An aspartate, one of an adjacent pair in a loop, was the most distinctive residue of the site on the target, a DUF2147 domain-containing protein from Sphingomonas. The site also included charged and polar helical residues and a group of leucines and isoleucines.

Target sequence: MPLTVSLILAFVAAQPAQHAPIEGLWKNPIGSAIIAVAPCGNAYCGKVVWASARGQREVAKTTSHVVGTAVLTGVKPKANGWVGKLFIPDDNIHVSAKLQLLSATQLKLTGCGLAGLICRSQIWTRTEEPLPASN

Starting nanobody: QVQLVESGGGLVQAGGSLRLSCVVSGSTFGVYLMGWYRQAPGKQRELVAAISVEDRTGYVDSVKGRFTISKDNAKKTVYLQMNSLKPEDTADYFCNLKFRGPDNRDVWGQGTQVTVSS

Structure prediction before any mutation:
């Protein structure tokens, strides 16, 4: 048997994509939206894949098409969590955000903009249920 | 019932100034943030400036140094001083109050039009 090294380089064809713990489907606290977190270039993005009729009404003054909206962009690991950019549809602004997994099923998001005048903190809950069939 | 009435919009040449006023009627209990938003034709409404009950202020980059938000608690009025106006500032301007509460409720005014001619 070869003692050491002959196998190592011959089999680096392609590695499976790594799955970050934040990947998956997440529901906001009132259940009005489901966000899919997935790889997006060199980072992670979160896009709205479903919104309730209530969720669409609450942002209608500032956002015309909430499903498909990228609410998280540029999400990258940092220290004790992830950092990225959060779009707040209610105000039509982008803010810096910190993401922390509190557990396998709970993701805490904290975002502040306008020199700390607008801060939101939410805990999103992982969901594995099929998306609602219509609106 | 909380109502907001904006005034002070109008037509102005580029480089000019306008001062918007937002008079609040009704209870302000639970208000934590007061703001000005704008909506240009064919665009979505966007935040412009905000002021907290403790007089901390914040602005979007496109208006920093040109716009100043302030308030007068005795008159229950929020102001937006707009200097060095540009054609791209043309929009309907809306006052907004944000209330603490289970739904994070917002109250909006009817808007006042600002038109900046080149």
């Amino acid at each position: 048997m070869p003692l050491t090294v002959s196998l190592i380089l011959a089999f680096v064809a392609a590695q499976p994509a790594q799955h970050a713990p934040i990947e998956g489907l997440w529901k906001n606290p009132i259940g009005s939206a489901i966000i899919a977190v997935a790889p997006c270039g060199n980072a992670y993005c979160g896009k709205v894949v479903w919104a309730s009729a209530r969720g669409q009404r609450e942002v209608a003054k500032t956002t015309s098409h909430v499903v498909g909206t990228a609410v998280l962009t540029g999400v990258k690991p940092k220290a004790n969590g992830w950092v990225g950019k959060l779009f707040i549809p209610d105000d039509n602004i982008h803010v810096s955000a910190k993401l922390q997994l509190l557990s396998a099923t709970q993701l805490k998001l904290t975002g502040c903009g306008l020199a700390g005048l607008i801060c939101r903190s939410q805990i999103w809950t992982r969901t594995e249920e099929p998306l609602p069939a219509s609106n | 019932q909380v109502q907001l009435v904006e005034s002070g919009g109008g037509l102005v040449q580029a480089g000019g100034s306008l001062r918007l006023s937002c008079v609040v009627s009704g209870s302000t209990f639970g208000v934590y943030l007061m703001g000005w938003y704008r909506q240009a034709p064919g665009k979505q409404r966007e935040l412009v400036a905000a002021i907290s009950v403790e007089d901390r202020t914040g602005y979007v980059d496109s208006v920093k140094g040109r716009f100043t938000i302030s308030k007068d608690n005795a008159k229950k009025t929020v102001y937006l001083q707009m200097n060095s106006l540009k054609p791209e500032d043309t929009a309907d301007y809306f006052c907004n109050l944000k209330f603490r509460g289970p739904d994070n409720r917002d109250v909006w005014g009817q808007g006042t039009q600002v038109t900046v001619s080149s």

Each variant was made from the best design so far, termed the parent, and compared with it. Structures and outcomes were computed rather than measured, with changes in binding inferred from how a structure prediction model rated each interface. Numbering ran sequentially along each chain, not by an antibody scheme.

## Variant 1: Arg105Pro

Arg105Pro, in the nanobody's CDR3, left predicted binding about the same. Proline removed a positive charge and restricted the backbone, but the model placed neither design reliably on the target, so contacts could not be compared. The starting design remained the parent.

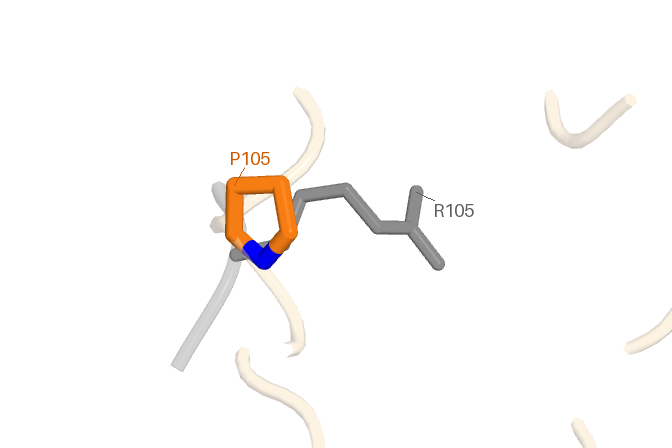
Arg105Pro, with the old side chain gray and the new one orange; target residues, blue in other close-ups, were too distant to draw. Only one of the repeated predictions is pictured each time, with dashes for its possible hydrogen bonds; the description keeps to bonds found in a majority of the models.

## Variant 2: Tyr59Val

With Tyr59Val in CDR2, the nanobody was about as likely to bind, by the model. Exchanging an aromatic ring for a small branched side chain left its placement uncertain, and the mutation was dropped.

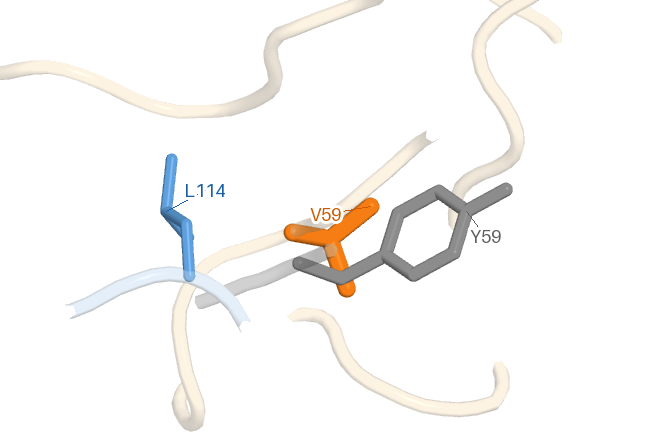
Tyr59Val with target Leu114.

## Variant 3: Leu33Phe

The CDR1 mutation Leu33Phe was predicted to weaken binding and was discarded. It enlarged a hydrophobic side chain, but without a dependable complex the loss could not be traced to a contact.

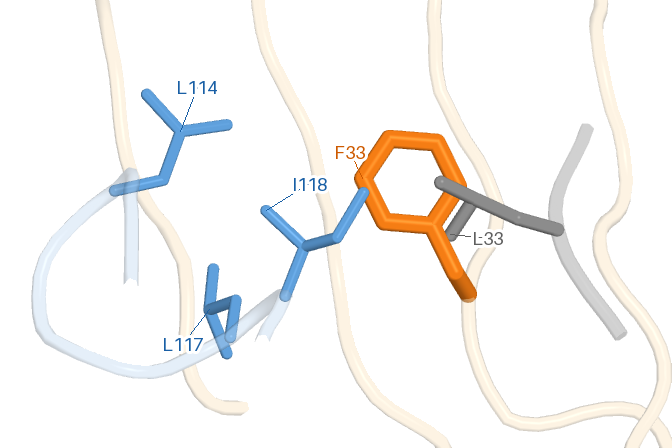
Leu33Phe with target Leu114, Leu117 and Ile118.

## Variant 4: Lys98His

Lys98His, in CDR3, made binding less likely, by the model. A flexible, positive side chain became a shorter, mostly neutral ring. The docking was again too uncertain to explain the result, and lysine stayed.

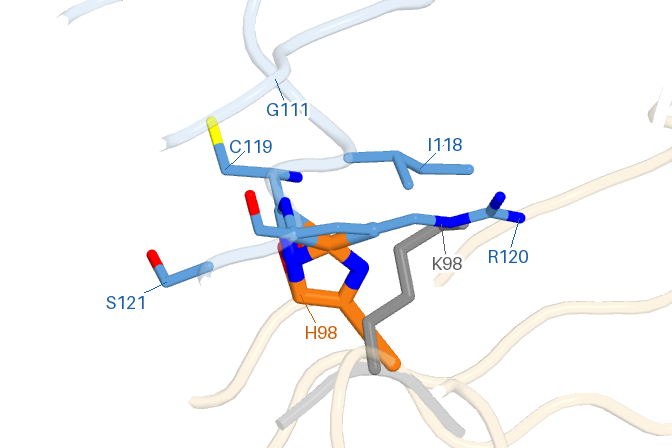
Lys98His, with the old binder laid onto the new pose, near target Ile118, Cys119 and Arg120.

## Variant 5: Gly58Pro

The variant carrying Gly58Pro in CDR2 was predicted to bind more weakly. Proline may have excluded a backbone shape open to glycine, although no reliable contacts supported this inference. The parent was unchanged.

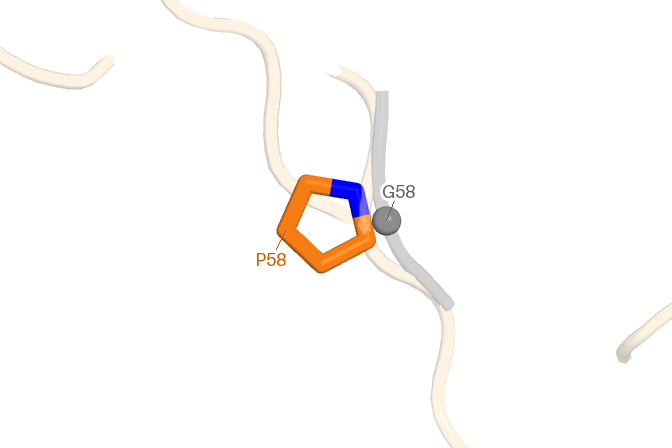
Gly58Pro, with the old binder laid onto the new pose and no target residue near enough to draw.

## Variant 6: Asp106Arg

Asp106Arg, in CDR3, made the nanobody far more likely to bind, by the model, and this variant became the parent. The previously uncertain complex now had a defined arrangement. Arg106 lay against target Asp90, forming a salt bridge with its side chain and a hydrogen bond to its backbone. The charge reversal plausibly turned repulsion from the acidic loop into attraction, despite the like charge of nearby target Arg120.

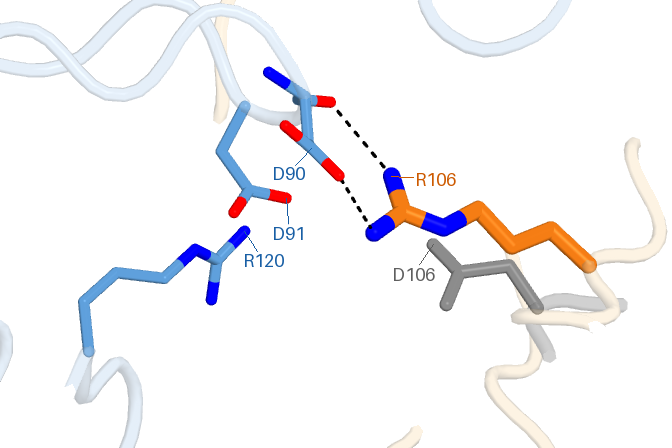
Asp106Arg with target Asp90, Asp91 and Arg120.

## Variant 7: Leu33Lys and Asp103Lys

Together, Leu33Lys in CDR1 and Asp103Lys in CDR3 weakened predicted binding greatly. In the parent, Leu33 had rested on target Leu117 and Asp103 had grazed target Glu58, whereas the variant could no longer be placed with confidence. A charge facing a hydrophobic leucine was a plausible cost, but the two effects were not separated. Neither mutation was kept.

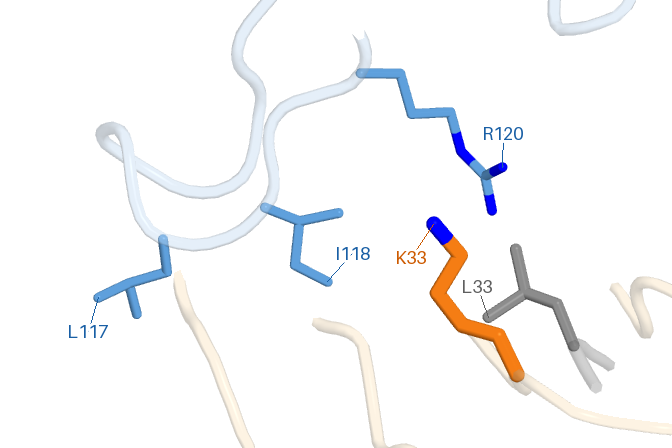
Leu33Lys with target Leu117, Ile118 and Arg120.

## Variant 8: Met34Leu and Val53Arg

Met34Leu in CDR1, combined with Val53Arg in CDR2, made no appreciable difference to predicted binding. Neither position touched the target consistently before or after mutation, which probably explained the tolerance. The parent was retained.

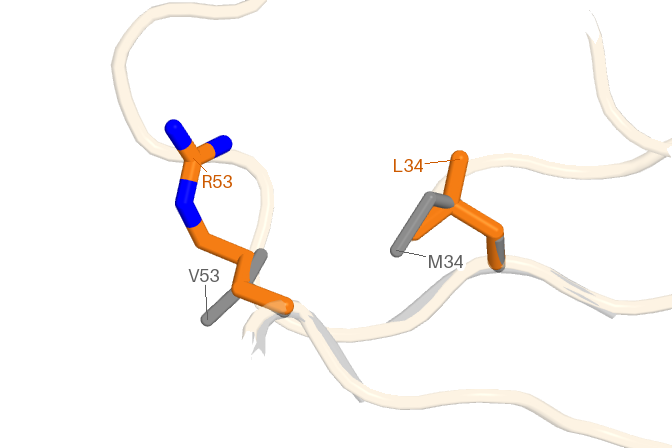
Met34Leu and Val53Arg, with no target residue within drawing distance.

## Variant 9: Asn104Pro and Arg105Pro

With Asn104Pro and Arg105Pro in CDR3, the nanobody was predicted to bind more tightly, and both mutations were carried forward. Asn104 had hydrogen-bonded to target Asp90, while Arg105 and the new prolines made no lasting contact. Elsewhere, binder Arg45 gained a backbone-to-backbone hydrogen bond with target Lys61, binder Asp103 formed a salt bridge with target Arg54, and binder Arg106 settled against target Glu58. Binder Trp108 lost its packing against target Thr62.

The prolines may have helped indirectly by shaping the loop. Arg105Pro alone had been neutral, but in an earlier parent, so neither could be credited individually.

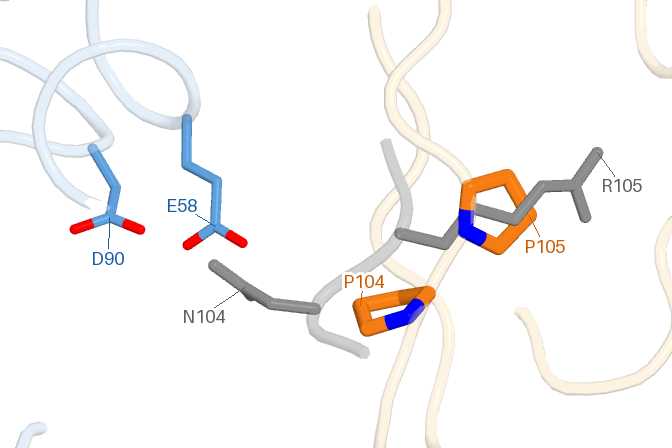
Asn104Pro and Arg105Pro with target Glu58 and Asp90.

## Variant 10: Leu33Met

Leu33Met, in CDR1, left the modelled likelihood of binding essentially unchanged. Methionine preserved leucine's contact with target Leu117 and also reached target Ile118. Meanwhile, binder Arg106 exchanged its packing and salt bridge with target Glu58 for a hydrogen bond to the backbone of target Asp90. Either hydrophobic side chain appeared adequate at position 33, and leucine stayed.

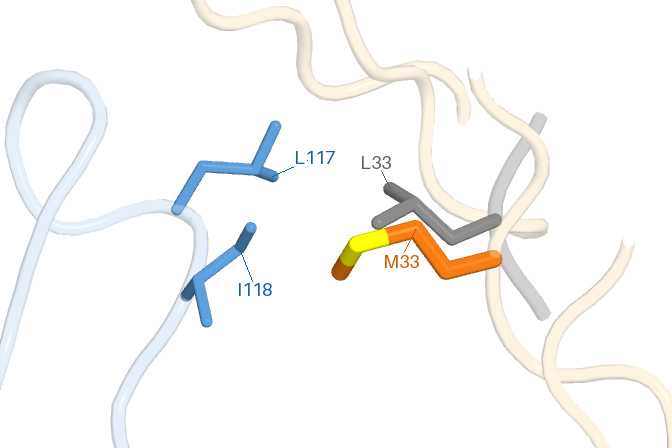
Leu33Met with target Leu117 and Ile118.

## Variant 11: Arg56Tyr

The CDR2 mutation Arg56Tyr gave a variant less likely to bind, by the model. Arginine had packed against target Leu117, which tyrosine only brushed. New contacts from binder Leu33 and Lys98 to target Ile118 evidently did not compensate. The long, flexible arginine may have fitted this surface better than a rigid ring, and it was retained.

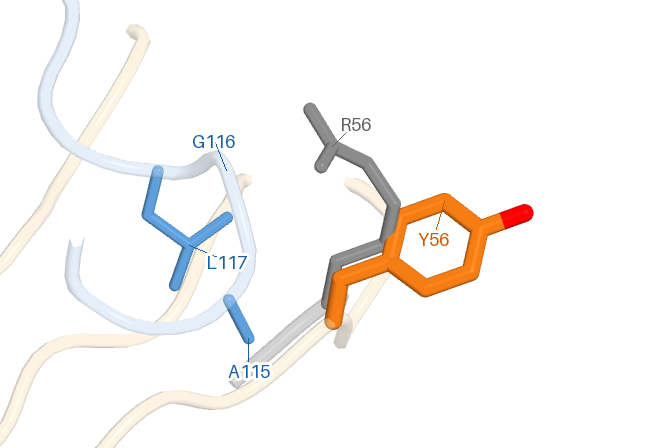
Arg56Tyr with target Ala115, Gly116 and Leu117.

## Variant 12: Arg56Phe and Arg106Asn

Pairing Arg56Phe in CDR2 with Arg106Asn in CDR3 led to much weaker predicted binding, and both were rejected. Phenylalanine scarcely reached target Leu117, while the short, neutral asparagine replaced packing and a salt bridge with a faint contact at target Glu58. The losses extended into the framework, where binder Gln44 gave up packing with target Thr63 and a hydrogen bond to the backbone of target Ser64, and binder Arg45 lost its backbone bond to target Lys61. Both mutations could have contributed.

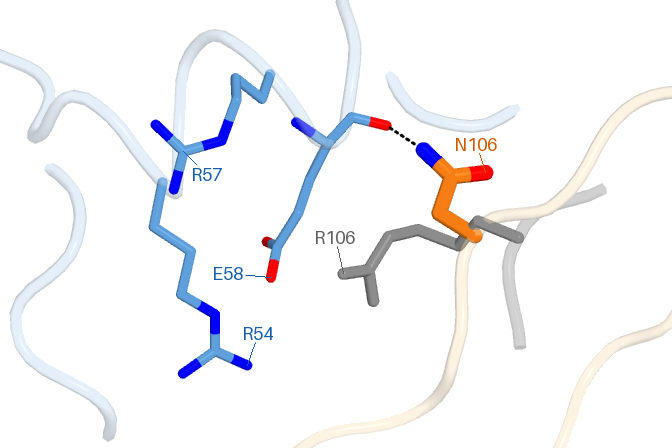
Arg106Asn with target Arg54, Arg57 and Glu58.

## Variant 13: Ser52Leu and Arg56Ile

Ser52Leu and Arg56Ile, both in CDR2, made binding far less likely, by the model. Ser52 had lightly touched target Leu117 and Arg56 had lain against it, but the variant had no dependable placement. Added hydrophobicity was thus insufficient even opposite a leucine, perhaps because the branched side chains fitted poorly. Neither mutation was adopted.

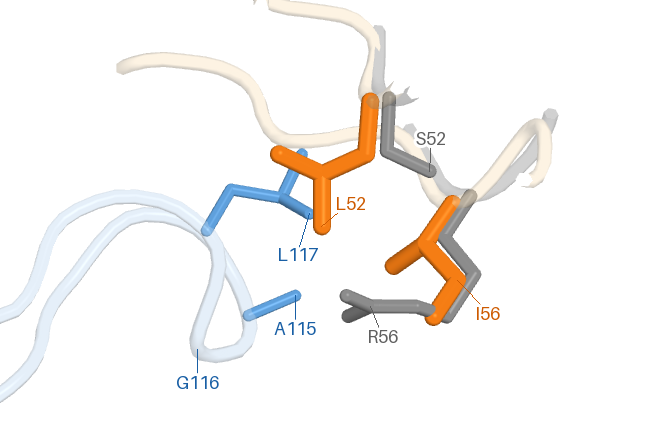
Ser52Leu and Arg56Ile, with the variant laid onto the parent's pose, beside target Ala115, Gly116 and Leu117.

## Variant 14: Asp103Ala

The variant bearing Asp103Ala in CDR3 was predicted to bind more tightly and became the parent. Alanine gave up a salt bridge with target Arg54 and made no persistent contact itself. However, binder Arg106 left target Glu58 to form a salt bridge with target Asp91 and a hydrogen bond to the backbone of target Asp90, while binder Lys98 gained packing against target Ile118. Removing the aspartate may have freed CDR3 to engage the acidic loop.

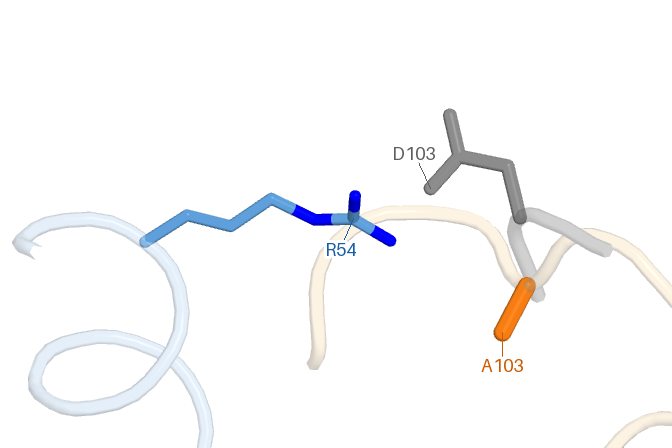
Asp103Ala with target Arg54.

## Variant 15: Arg106Lys

Arg106Lys, in CDR3, lowered the modelled likelihood of binding and was not kept. Lysine maintained the salt bridge with target Asp91 but lost the hydrogen bond to the backbone of target Asp90. Charge alone therefore seemed insufficient, probably because arginine's broad guanidinium group could engage both partners at once.

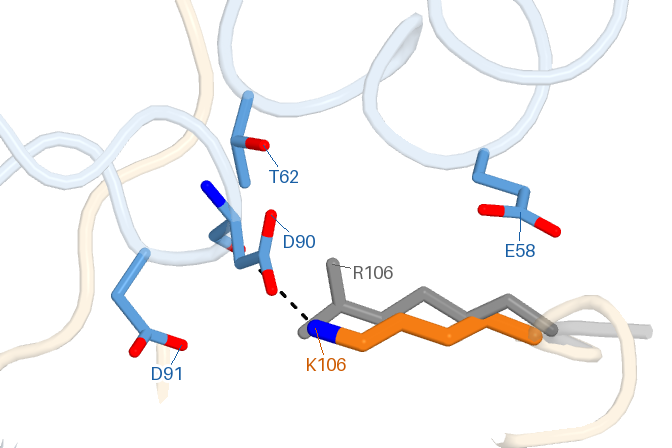
Arg106Lys with target Glu58, Thr62, Asp90 and Asp91.

## Variant 16: Thr57Ser and Gly58Pro

With Thr57Ser and Gly58Pro in CDR2, the nanobody was predicted to bind far more weakly, so the parent stood. Serine lost threonine's light contacts with target Ala115 and Leu117, while proline packed against target Leu114 and Leu117, which glycine had only skimmed. Other loop contacts appeared, including a hydrogen bond from binder Arg56 to the backbone of target Ala115. Yet the binder's framework residues Tyr37, Gln44 and Glu46 lost packing with target Thr62, Ser64 and Asn92, respectively.

A reshaped CDR2 may have displaced the framework. This agreed with the earlier result for Gly58Pro alone, although a contribution from Thr57Ser remained possible.

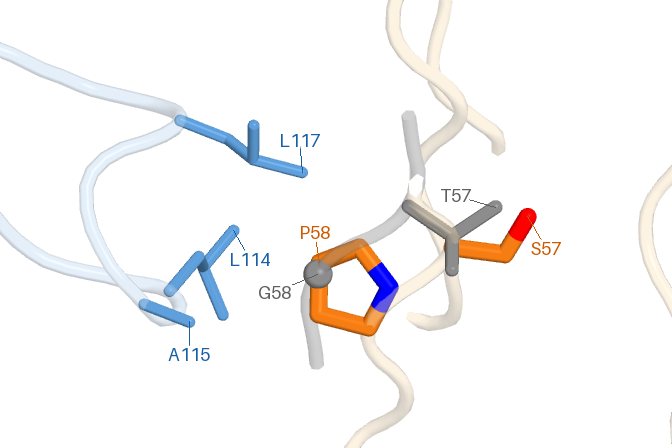
Thr57Ser and Gly58Pro with target Leu114, Ala115 and Leu117.

## The final design and the target's preferences

Variant 14 was the best design overall, combining Asp103Ala, Asn104Pro, Arg105Pro and Asp106Arg. By the model, it was far more likely to bind than the starting nanobody, and its interface was predicted with confidence.

Final sequence: QVQLVESGGGLVQAGGSLRLSCVVSGSTFGVYLMGWYRQAPGKQRELVAAISVEDRTGYVDSVKGRFTISKDNAKKTVYLQMNSLKPEDTADYFCNLKFRGPAPPRVWGQGTQVTVSS

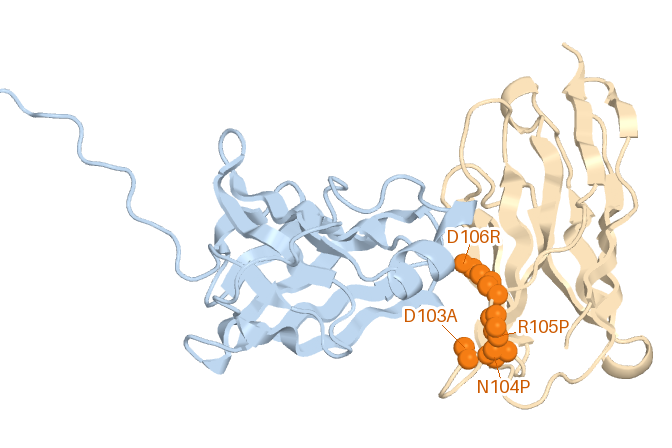
The whole final complex, with the target pale blue, the binder pale orange and side chains differing from the start as orange spheres.

Much of the modelled interface rested on framework residues whose alternatives were never tested. Binder Tyr37 and the backbone of binder Leu47 hydrogen-bonded to target Asp91, and Leu47 also lay against target Ile93, Leu114 and Ile118. Binder Gln44 hydrogen-bonded to target Thr63 and Ser64, the backbone of binder Arg45 to target Lys61 and Asn92, and binder Trp108 rested on target Lys61 and Thr62.

In the binder's loops, the predictions most clearly favored arginine at 106, facing target Asp90 and Asp91, over aspartate or even lysine. They also favored keeping Lys98, which paired with target Asp91, and placing alanine and two prolines at 103 to 105, where loop shape seemed to matter more than direct contact. Opposite target Leu117, they preferred leucine or methionine at binder position 33 and arginine at 56. The changes they disfavored in the binder were aromatic rings at 33 or 56, histidine at 98 and proline at 58, as well as the paired lysines at 33 and 103 and the paired branched hydrophobic residues at 52 and 56.